Student: The target is endoribonuclease YbeY from Candidatus Buchananbacteria: MGKKIPKFFWQFWLNKTVRILKIKKKFEVSVAVVNDESIKKLNRIFRGKNKVTDVLSFAESEGQIKFFGDKNFLGEIIICYPQAVRQAKAFRHDVAQEIANLLIHGFLHLLGYDDQTEKQSKVMEELAEKIIKGKIK

The starting nanobody, numbered sequentially along its chain, is: QVQLQESGGGLVQAGGSLRLSCVASGRISSRTLMVWFRQAPGKERKFVAAISSGGTNYAESVKGRFTISRDNAKNTVHLQMNSLKPEDTAVYYCHSYKSPHSLEYWGKGTQVTVSS

Here is the predicted structure of the unmutated complex.
Amino acid sequence: MGKKIPKFFWQFWLNKTVRILKIKKKFEVSVAVVNDESIKKLNRIFRGKNKVTDVLSFAESEGQIKFFGDKNFLGEIIICYPQAVRQAKAFRHDVAQEIANLLIHGFLHLLGYDDQTEKQSKVMEELAEKIIKGKIK
Amino acid sequence: QVQLQESGGGLVQAGGSLRLSCVASGRISSRTLMVWFRQAPGKERKFVAAISSGGTNYAESVKGRFTISRDNAKNTVHLQMNSLKPEDTAVYYCHSYKSPHSLEYWGKGTQVTVSS
């Protein structure tokens, strides 16, 4: 099921994010694509919410403070593919675009952005739009 | 935390019109889907219309009669209901869905009653 999204797709969007945000340091990120039941279980266990969600992020530094050399594993991004399909239909764009939106959001969380307040949410949304719509030479 | 407040319901004769409004306390953005649902007595809540940055969708039973629109500056969504029929009688609910995080919010509803 998750094997239908090529690694180039992840690399493209992650690299575009790094470029737009002018990040010089190299990072590693794990991306997993799961079904409704799997993400509901993760959401319940780690966020206390017994419901499907579209994306979850688990920062490596969560609960720890670490300093790394050249390369850092930032954490994991877990995307619910069926929910992404439903959202793509609802928002009237293709699934690839919705997956990209979710990936970028998850990555911004791993980079330290938050969206618990309306002001924070606006900042993250504006950054995500800049990344989605920005051009690469 | 988003709060939704519906208004504009009431009693109207068949063939008449009403305009419902839903004001959101939070920002309506490109990642927000605004939906109208309705629930007749003893029935399940049913989809009526939805609007997002990508466009609009309507239930077949209301196409050509109802128009959903939004005013993002006022965080408001409207449902213009024309050519009303007795079967349109229901409590109309505003619903907000925001991605990411799959955040859902419901209003308390506004009654629409269409008499013969």

Tutor: All structures and binding outcomes here are predicted, and none is measured.

Student: In the first trial, does S29K/S30T/P100G improve binding?

Tutor: No, predicted binding is far worse. In the parent, the best design so far, CDR1 Ser29 hydrogen-bonds to target Glu125, Ser30 grazes target Phe91, and CDR3 Pro100 rests against target Leu102 and His105. The variant has no reliable pose, so no single substitution can be blamed.

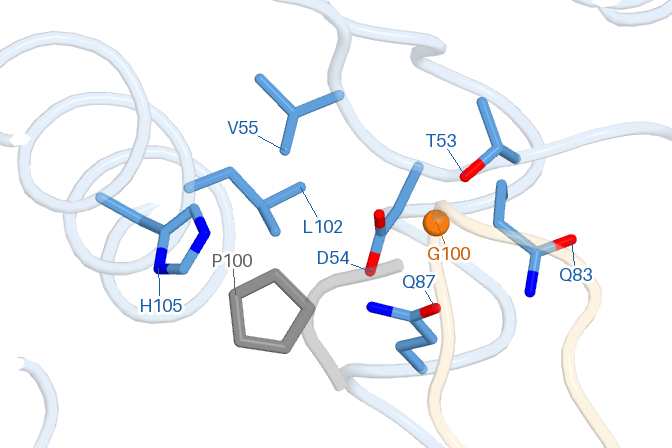
P100G overlaid on the parent's pose near target Leu102 and His105, with the old side chain gray, the new orange and target residues blue. Only one of the repeated predictions is pictured each time, with dashes for its possible hydrogen bonds; the description keeps to bonds found in a majority of the models.

Student: Is T32Y/Y97Q neutral for binding?

Tutor: No, it is predicted to be very detrimental, with no dependable pose. CDR3 Tyr97 hydrogen-bonds to target Gln83 and Gln87 and packs against the latter. Glutamine may be a poor replacement for that rigid ring, or tyrosine may crowd CDR1 position 32, which only skims target Phe91.

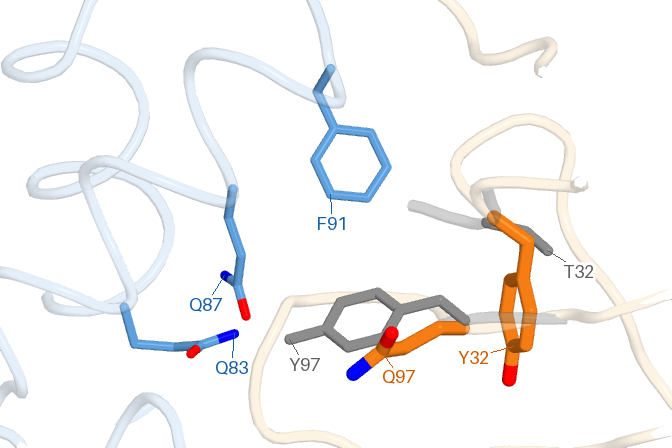
T32Y/Y97Q overlaid on the parent's pose, with target Gln83, Gln87 and Phe91.

Student: Should S29D/R31L/E104Y count as a gain of binding?

Tutor: No, the predicted loss is large, and the pose is uncertain. Leucine cannot keep CDR1 Arg31's salt bridge to target Glu98, and Asp29 would put negative charge near target Glu125. Either could hurt, while binder Glu104 has little contact to lose.

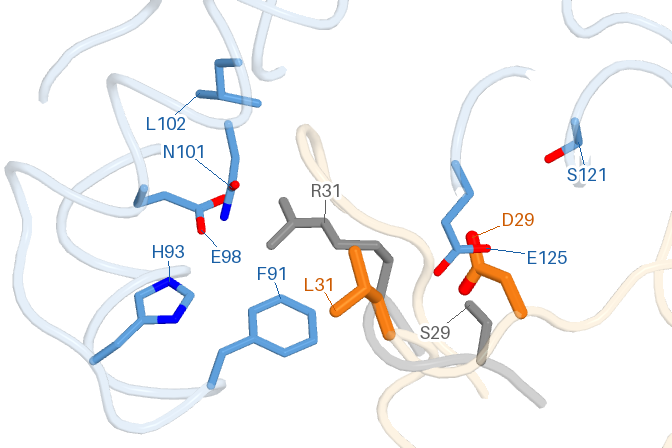
R31L and S29D overlaid on the parent's pose, with target Glu98, Asn101 and Glu125.

Student: Is T32I/H101D a poorer binder than the parent?

Tutor: Yes, it is modelled as poorer, without a settled pose. CDR3 His101 hydrogen-bonds to target His105 and Asp115. Aspartate could repel Asp115, although isoleucine at binder position 32 may also contribute.

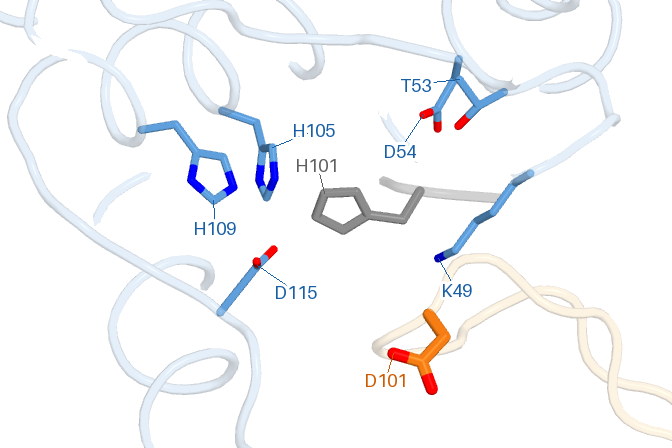
H101D overlaid on the parent's pose, with target His105, His109 and Asp115.

Student: Is T32V/G54Y expected to enhance or reduce affinity?

Tutor: It is expected to reduce it, and its placement is unclear. CDR2 Gly54 hydrogen-bonds through its backbone to target Arg92, and tyrosine may disfavor a loop shape that glycine allows. Binder Thr32 has also changed in three losing variants, though never alone.

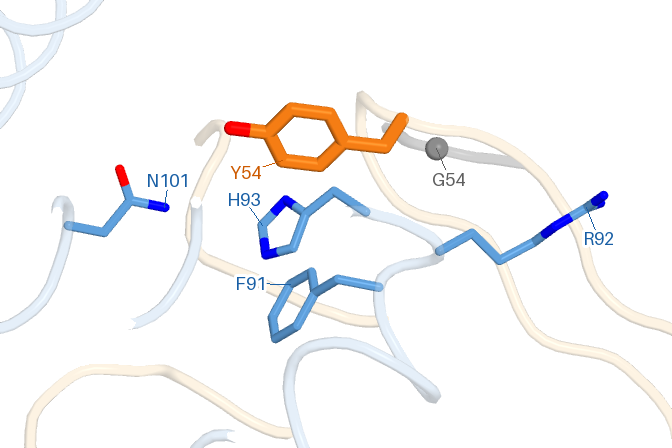
G54Y with target Phe91, Arg92 and His93.

Student: Does S29D/N57R make it bind better?

Tutor: No, it is predicted to bind worse, with no trustworthy pose. Binder Ser29 hydrogen-bonds to target Glu125, and CDR2 Asn57 to target Arg92. Both substitutions would bring like charges together, a plausible cause of the loss.

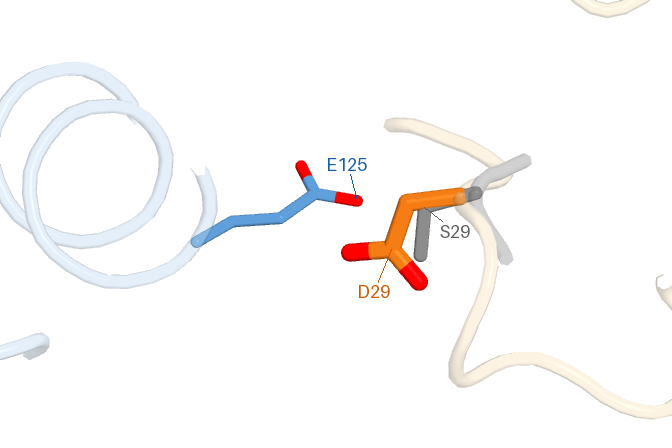
S29D with target Glu125.

Student: Is S29H/T56Y a neutral change?

Tutor: No, it is computed to be detrimental. Histidine may not reproduce binder Ser29's hydrogen bond to target Glu125, and tyrosine adds bulk where CDR2 Thr56 brushes target Arg92. With the pose unresolved, the contacts cannot explain more.

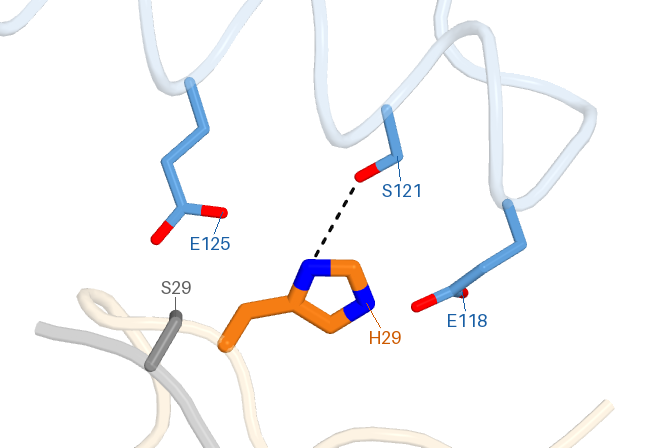
S29H with target Glu118, Ser121 and Glu125.

Student: Is S30H/S102L a gain-of-binding variant?

Tutor: No, it loses predicted binding and lacks a clear pose. CDR3 Ser102 hydrogen-bonds to target Lys51, Asp54 and Gln87, the first through its own backbone. Leucine has no hydroxyl for this polar patch, which may matter more than changing the marginal binder Ser30.

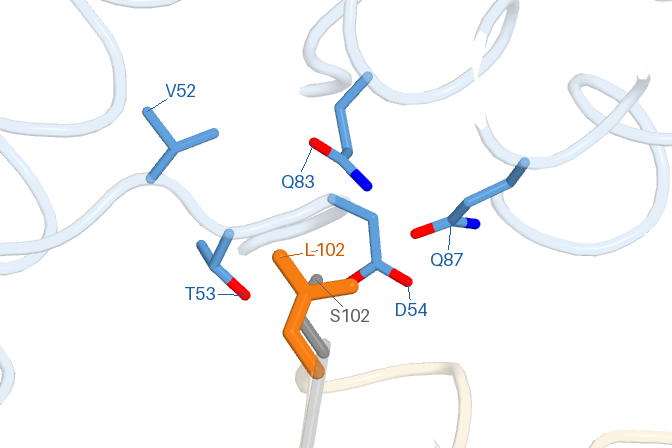
S102L with target Thr53, Asp54 and Gln87.

Student: Does R27S/G54R/Y97F bind more poorly than the parent?

Tutor: Yes, far more poorly in the prediction, with no convincing pose. Serine cannot make CDR1 Arg27's salt bridges to target Glu118 and Glu125. Phenylalanine lacks the hydroxyl that binder Tyr97 offers target Gln83 and Gln87, and binder Arg54 would approach the like-charged target Arg92. Any of these could contribute.

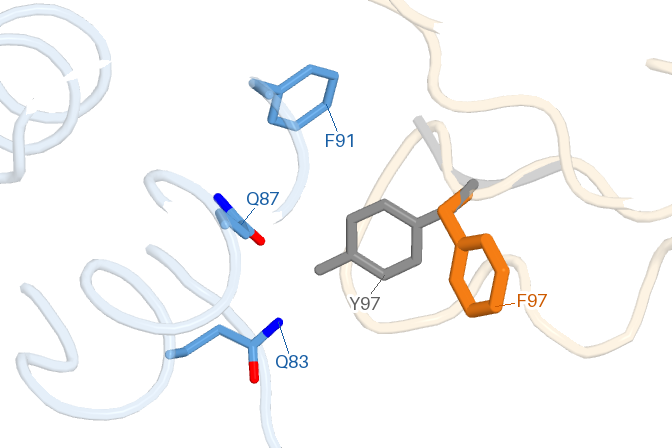
Y97F overlaid on the parent's pose, with target Gln83, Gln87 and Phe91.

Student: Should S99A/P100G enhance or reduce affinity?

Tutor: It is expected to enhance it, and becomes the parent. CDR3 Ala99 gives up serine's hydrogen bonds to target Asp54 and Gln87 but still packs against target Phe91. Binder Gly100 trades proline's packing for backbone hydrogen bonds to target Asp54 and His105. Glycine has the backbone NH that proline lacks, and its flexibility may help the loop settle. Contacts shift elsewhere too: binder Ser102 gains a bond to target Thr53, while binder Gly54 loses its bond to target Arg92.

Student: So is glycine responsible?

Tutor: That remains open, since it comes with Ala99 and also appears in the first trial's losing combination.

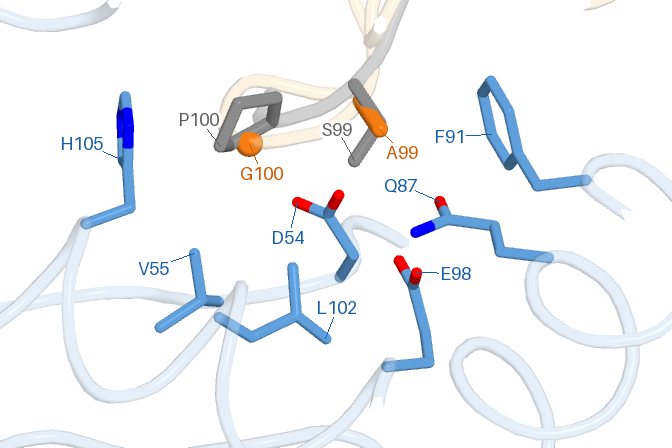
S99A/P100G with target Asp54, Gln87, Phe91 and His105.

Student: Does S30T/K98R/H101Y improve binding?

Tutor: Yes, predicted binding goes up, and all three are carried forward. CDR3 Arg98 keeps lysine's links to target Ser121 and Glu125 and adds a salt bridge to target Glu118. Binder Tyr101 exchanges histidine's hydrogen bonds to target His105, His109 and Asp115 for bonds to target Thr53, Asp54 and Ser57, and packs against target Arg47, Val55, Leu56 and His109. The larger ring may fill this site better. Binder Thr30 still only grazes target Phe91.

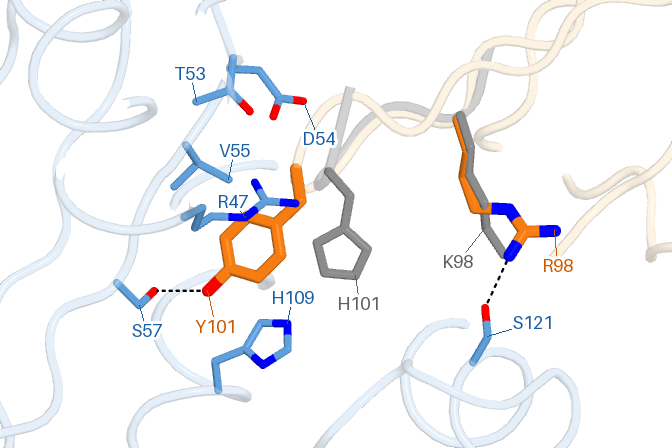
H101Y and K98R with target Arg47, Val55, Ser57, His109 and Ser121.

Student: Is G26N/S29K neutral?

Tutor: No, it is predicted to be highly beneficial, and is the new parent. CDR1 Lys29 replaces serine's hydrogen bond to target Glu125 with a salt bridge to target Glu118 and packing along target Ser121 and Glu125. Binder Arg27 also gains a bridge to Glu118, while binder Arg98 loses its own.

Asn26 makes no lasting contact, so lysine's fit to this acidic helix is the likelier explanation, though asparagine could reshape the loop. S29K also appears in the losing first trial, so its surroundings seem to matter.

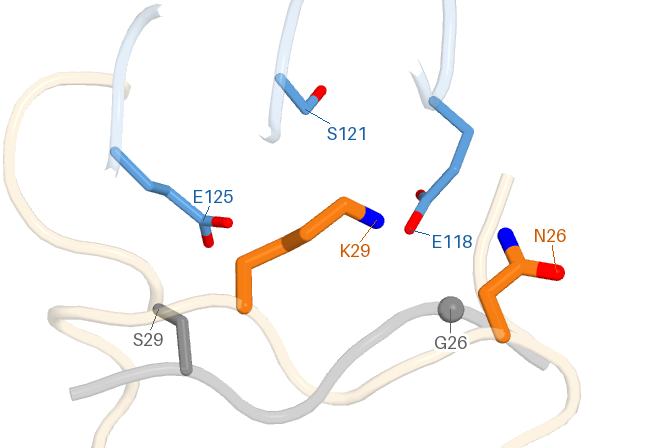
G26N/S29K with target Glu118, Ser121 and Glu125.

Student: Should R31K/G54D/N57S be considered a gain of binding?

Tutor: No, it loses heavily in the prediction, and no firm pose emerges. Binder Asn57 now hydrogen-bonds to target Arg92 and the backbone of target Ala90, a span serine may be too short for. Lysine keeps binder Arg31's charge but perhaps not its fit against target Glu98 and Asn101. Losing glycine at binder position 54 could also strain CDR2.

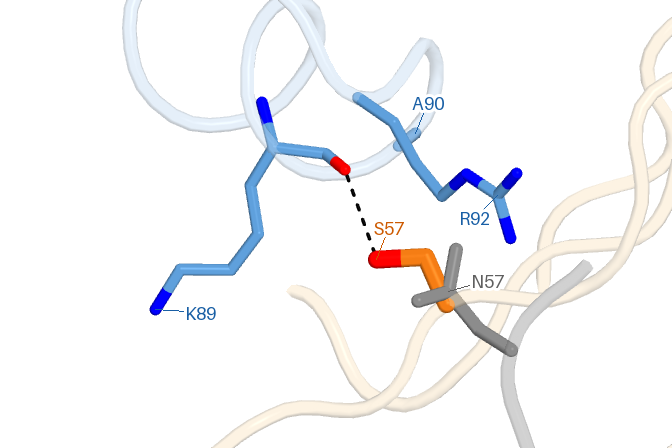
N57S with target Lys89, Ala90 and Arg92.

Student: Is R27H/G100D a poorer binder than the parent?

Tutor: Yes, it is modelled as much poorer, with its pose in doubt. Histidine, shorter and mostly uncharged, is unlikely to keep binder Arg27's bridges to target Glu118 and Glu125. Aspartate adds bulk and negative charge where binder Gly100's backbone meets target Asp54 and His105.

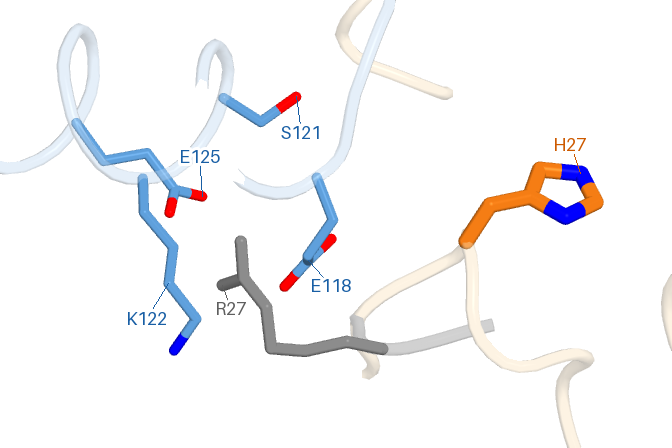
R27H overlaid on the parent's pose, with target Glu118, Lys122 and Glu125.

Student: Is R27K/S102R expected to enhance or reduce affinity?

Tutor: It is expected to reduce it greatly. Despite its charge, binder Lys27 holds no stable contact where arginine bridges two target glutamates. Binder Arg102 loses serine's hydrogen bonds to target Lys51, Thr53 and Asp54, and only skims target Thr53 and Val55. A few new bonds elsewhere do not compensate. Side-chain shape seems important, though the two effects cannot be separated.

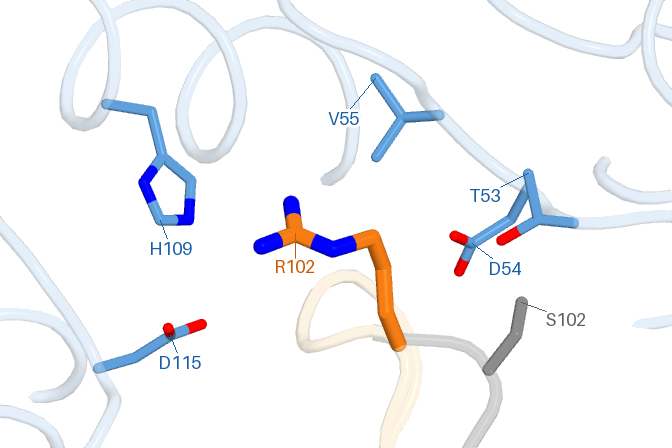
S102R with target Thr53, Asp54 and Val55.

Student: Does T30S/Y101H make it bind better?

Tutor: No, predicted binding is worse. Binder Thr30 now hydrogen-bonds to and packs against target Glu125, and serine preserves those contacts. In this parent, binder Tyr101 packs against target His105, His109 and Asp115 and hydrogen-bonds to the last two. Histidine keeps the contacts with His105 and Asp115 but loses His109, suggesting that tyrosine's reach matters.

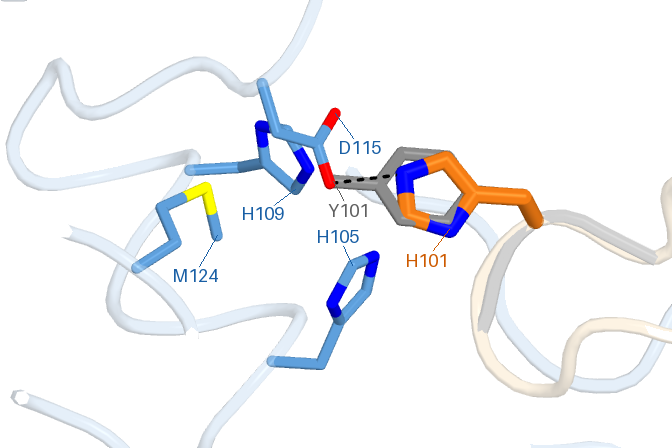
Y101H with target His105, His109 and Asp115.

Student: Is L33I/G54A/G55D a neutral change?

Tutor: No, the computed loss is severe, with no reliable pose. CDR1 Leu33 packs against target Ala90 and Phe91, where isoleucine's earlier branching may fit badly. The two CDR2 glycines hardly contact the target, so any role they have probably lies in shaping the loop.

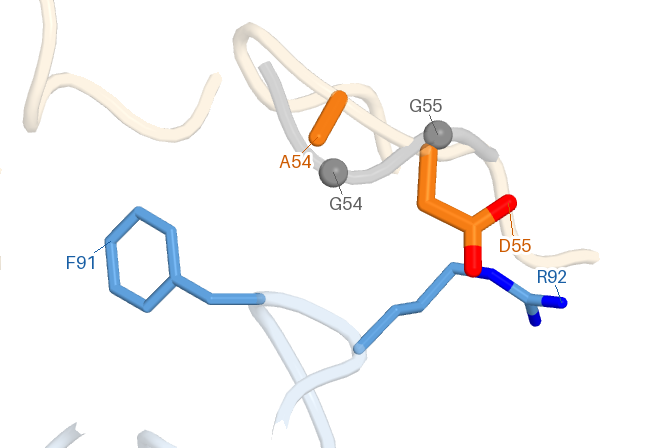
G54A and G55D overlaid on the parent's pose, with target Phe91 and Arg92.

Student: Is R27Q/S52E/R98K a gain-of-binding variant?

Tutor: No, predicted binding falls sharply, and the pose is undetermined. Glutamine cannot make binder Arg27's salt bridges, and glutamate puts a charge where CDR2 Ser52 packs against target Phe91. Binder Arg98 now pairs with target Asp115, which lysine might do less well.

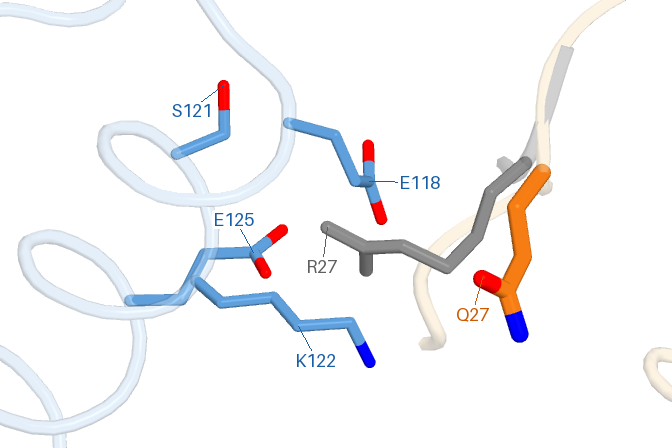
R27Q overlaid on the parent's pose, with target Glu118, Lys122 and Glu125.

Student: Which design is best overall?

Tutor: The one carrying G26N/S29K/S30T/K98R/S99A/P100G/H101Y, which has a confidently modelled interface and is predicted to bind far better than the start: QVQLQESGGGLVQAGGSLRLSCVASNRIKTRTLMVWFRQAPGKERKFVAAISSGGTNYAESVKGRFTISRDNAKNTVHLQMNSLKPEDTAVYYCHSYRAGYSLEYWGKGTQVTVSS

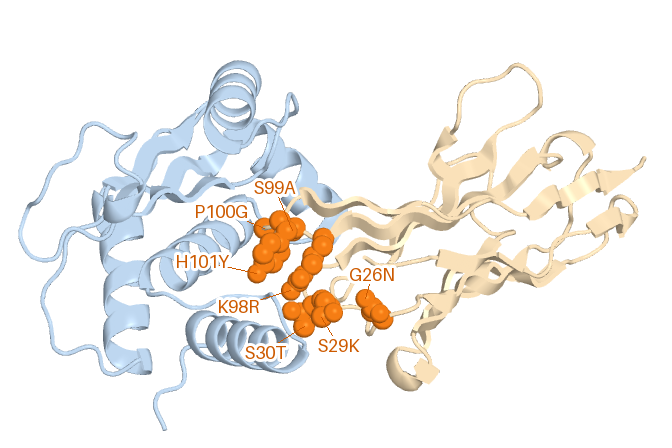
The final complex, with the target pale blue, the binder pale orange and side chains that differ from the start as orange spheres.

Student: What does this target want from a binder?

Tutor: In CDR1, the predictions favor long, positive side chains facing acidic helices: Arg27 and Lys29 at target Glu118 and Glu125, and Arg31 at target Glu98. Binder Thr30 adds hydrogen bonding to Glu125. Around target Phe91 they favor compact, uncharged packing from binder Leu33, Ser52 and Ala99, with binder Asn57 hydrogen-bonding to nearby target Ala90 and Arg92.

In CDR3 they favor Tyr97 against target Gln83 and Gln87, Arg98 near target Asp115, and Gly100 offering its backbone to target Asp54 and His105. A large, polar ring at 101 reaches target His109, and a small hydroxyl side chain at 102 suits target Thr53 and Asp54.

They disfavor acidic residues at binder positions 29, 100 and 101, bulk at 102, and replacing binder Arg27, Arg31, Thr32, Gly54, Asn57 or Tyr97. Since every trial combines substitutions, these preferences are inferences from recurring patterns and modelled contacts.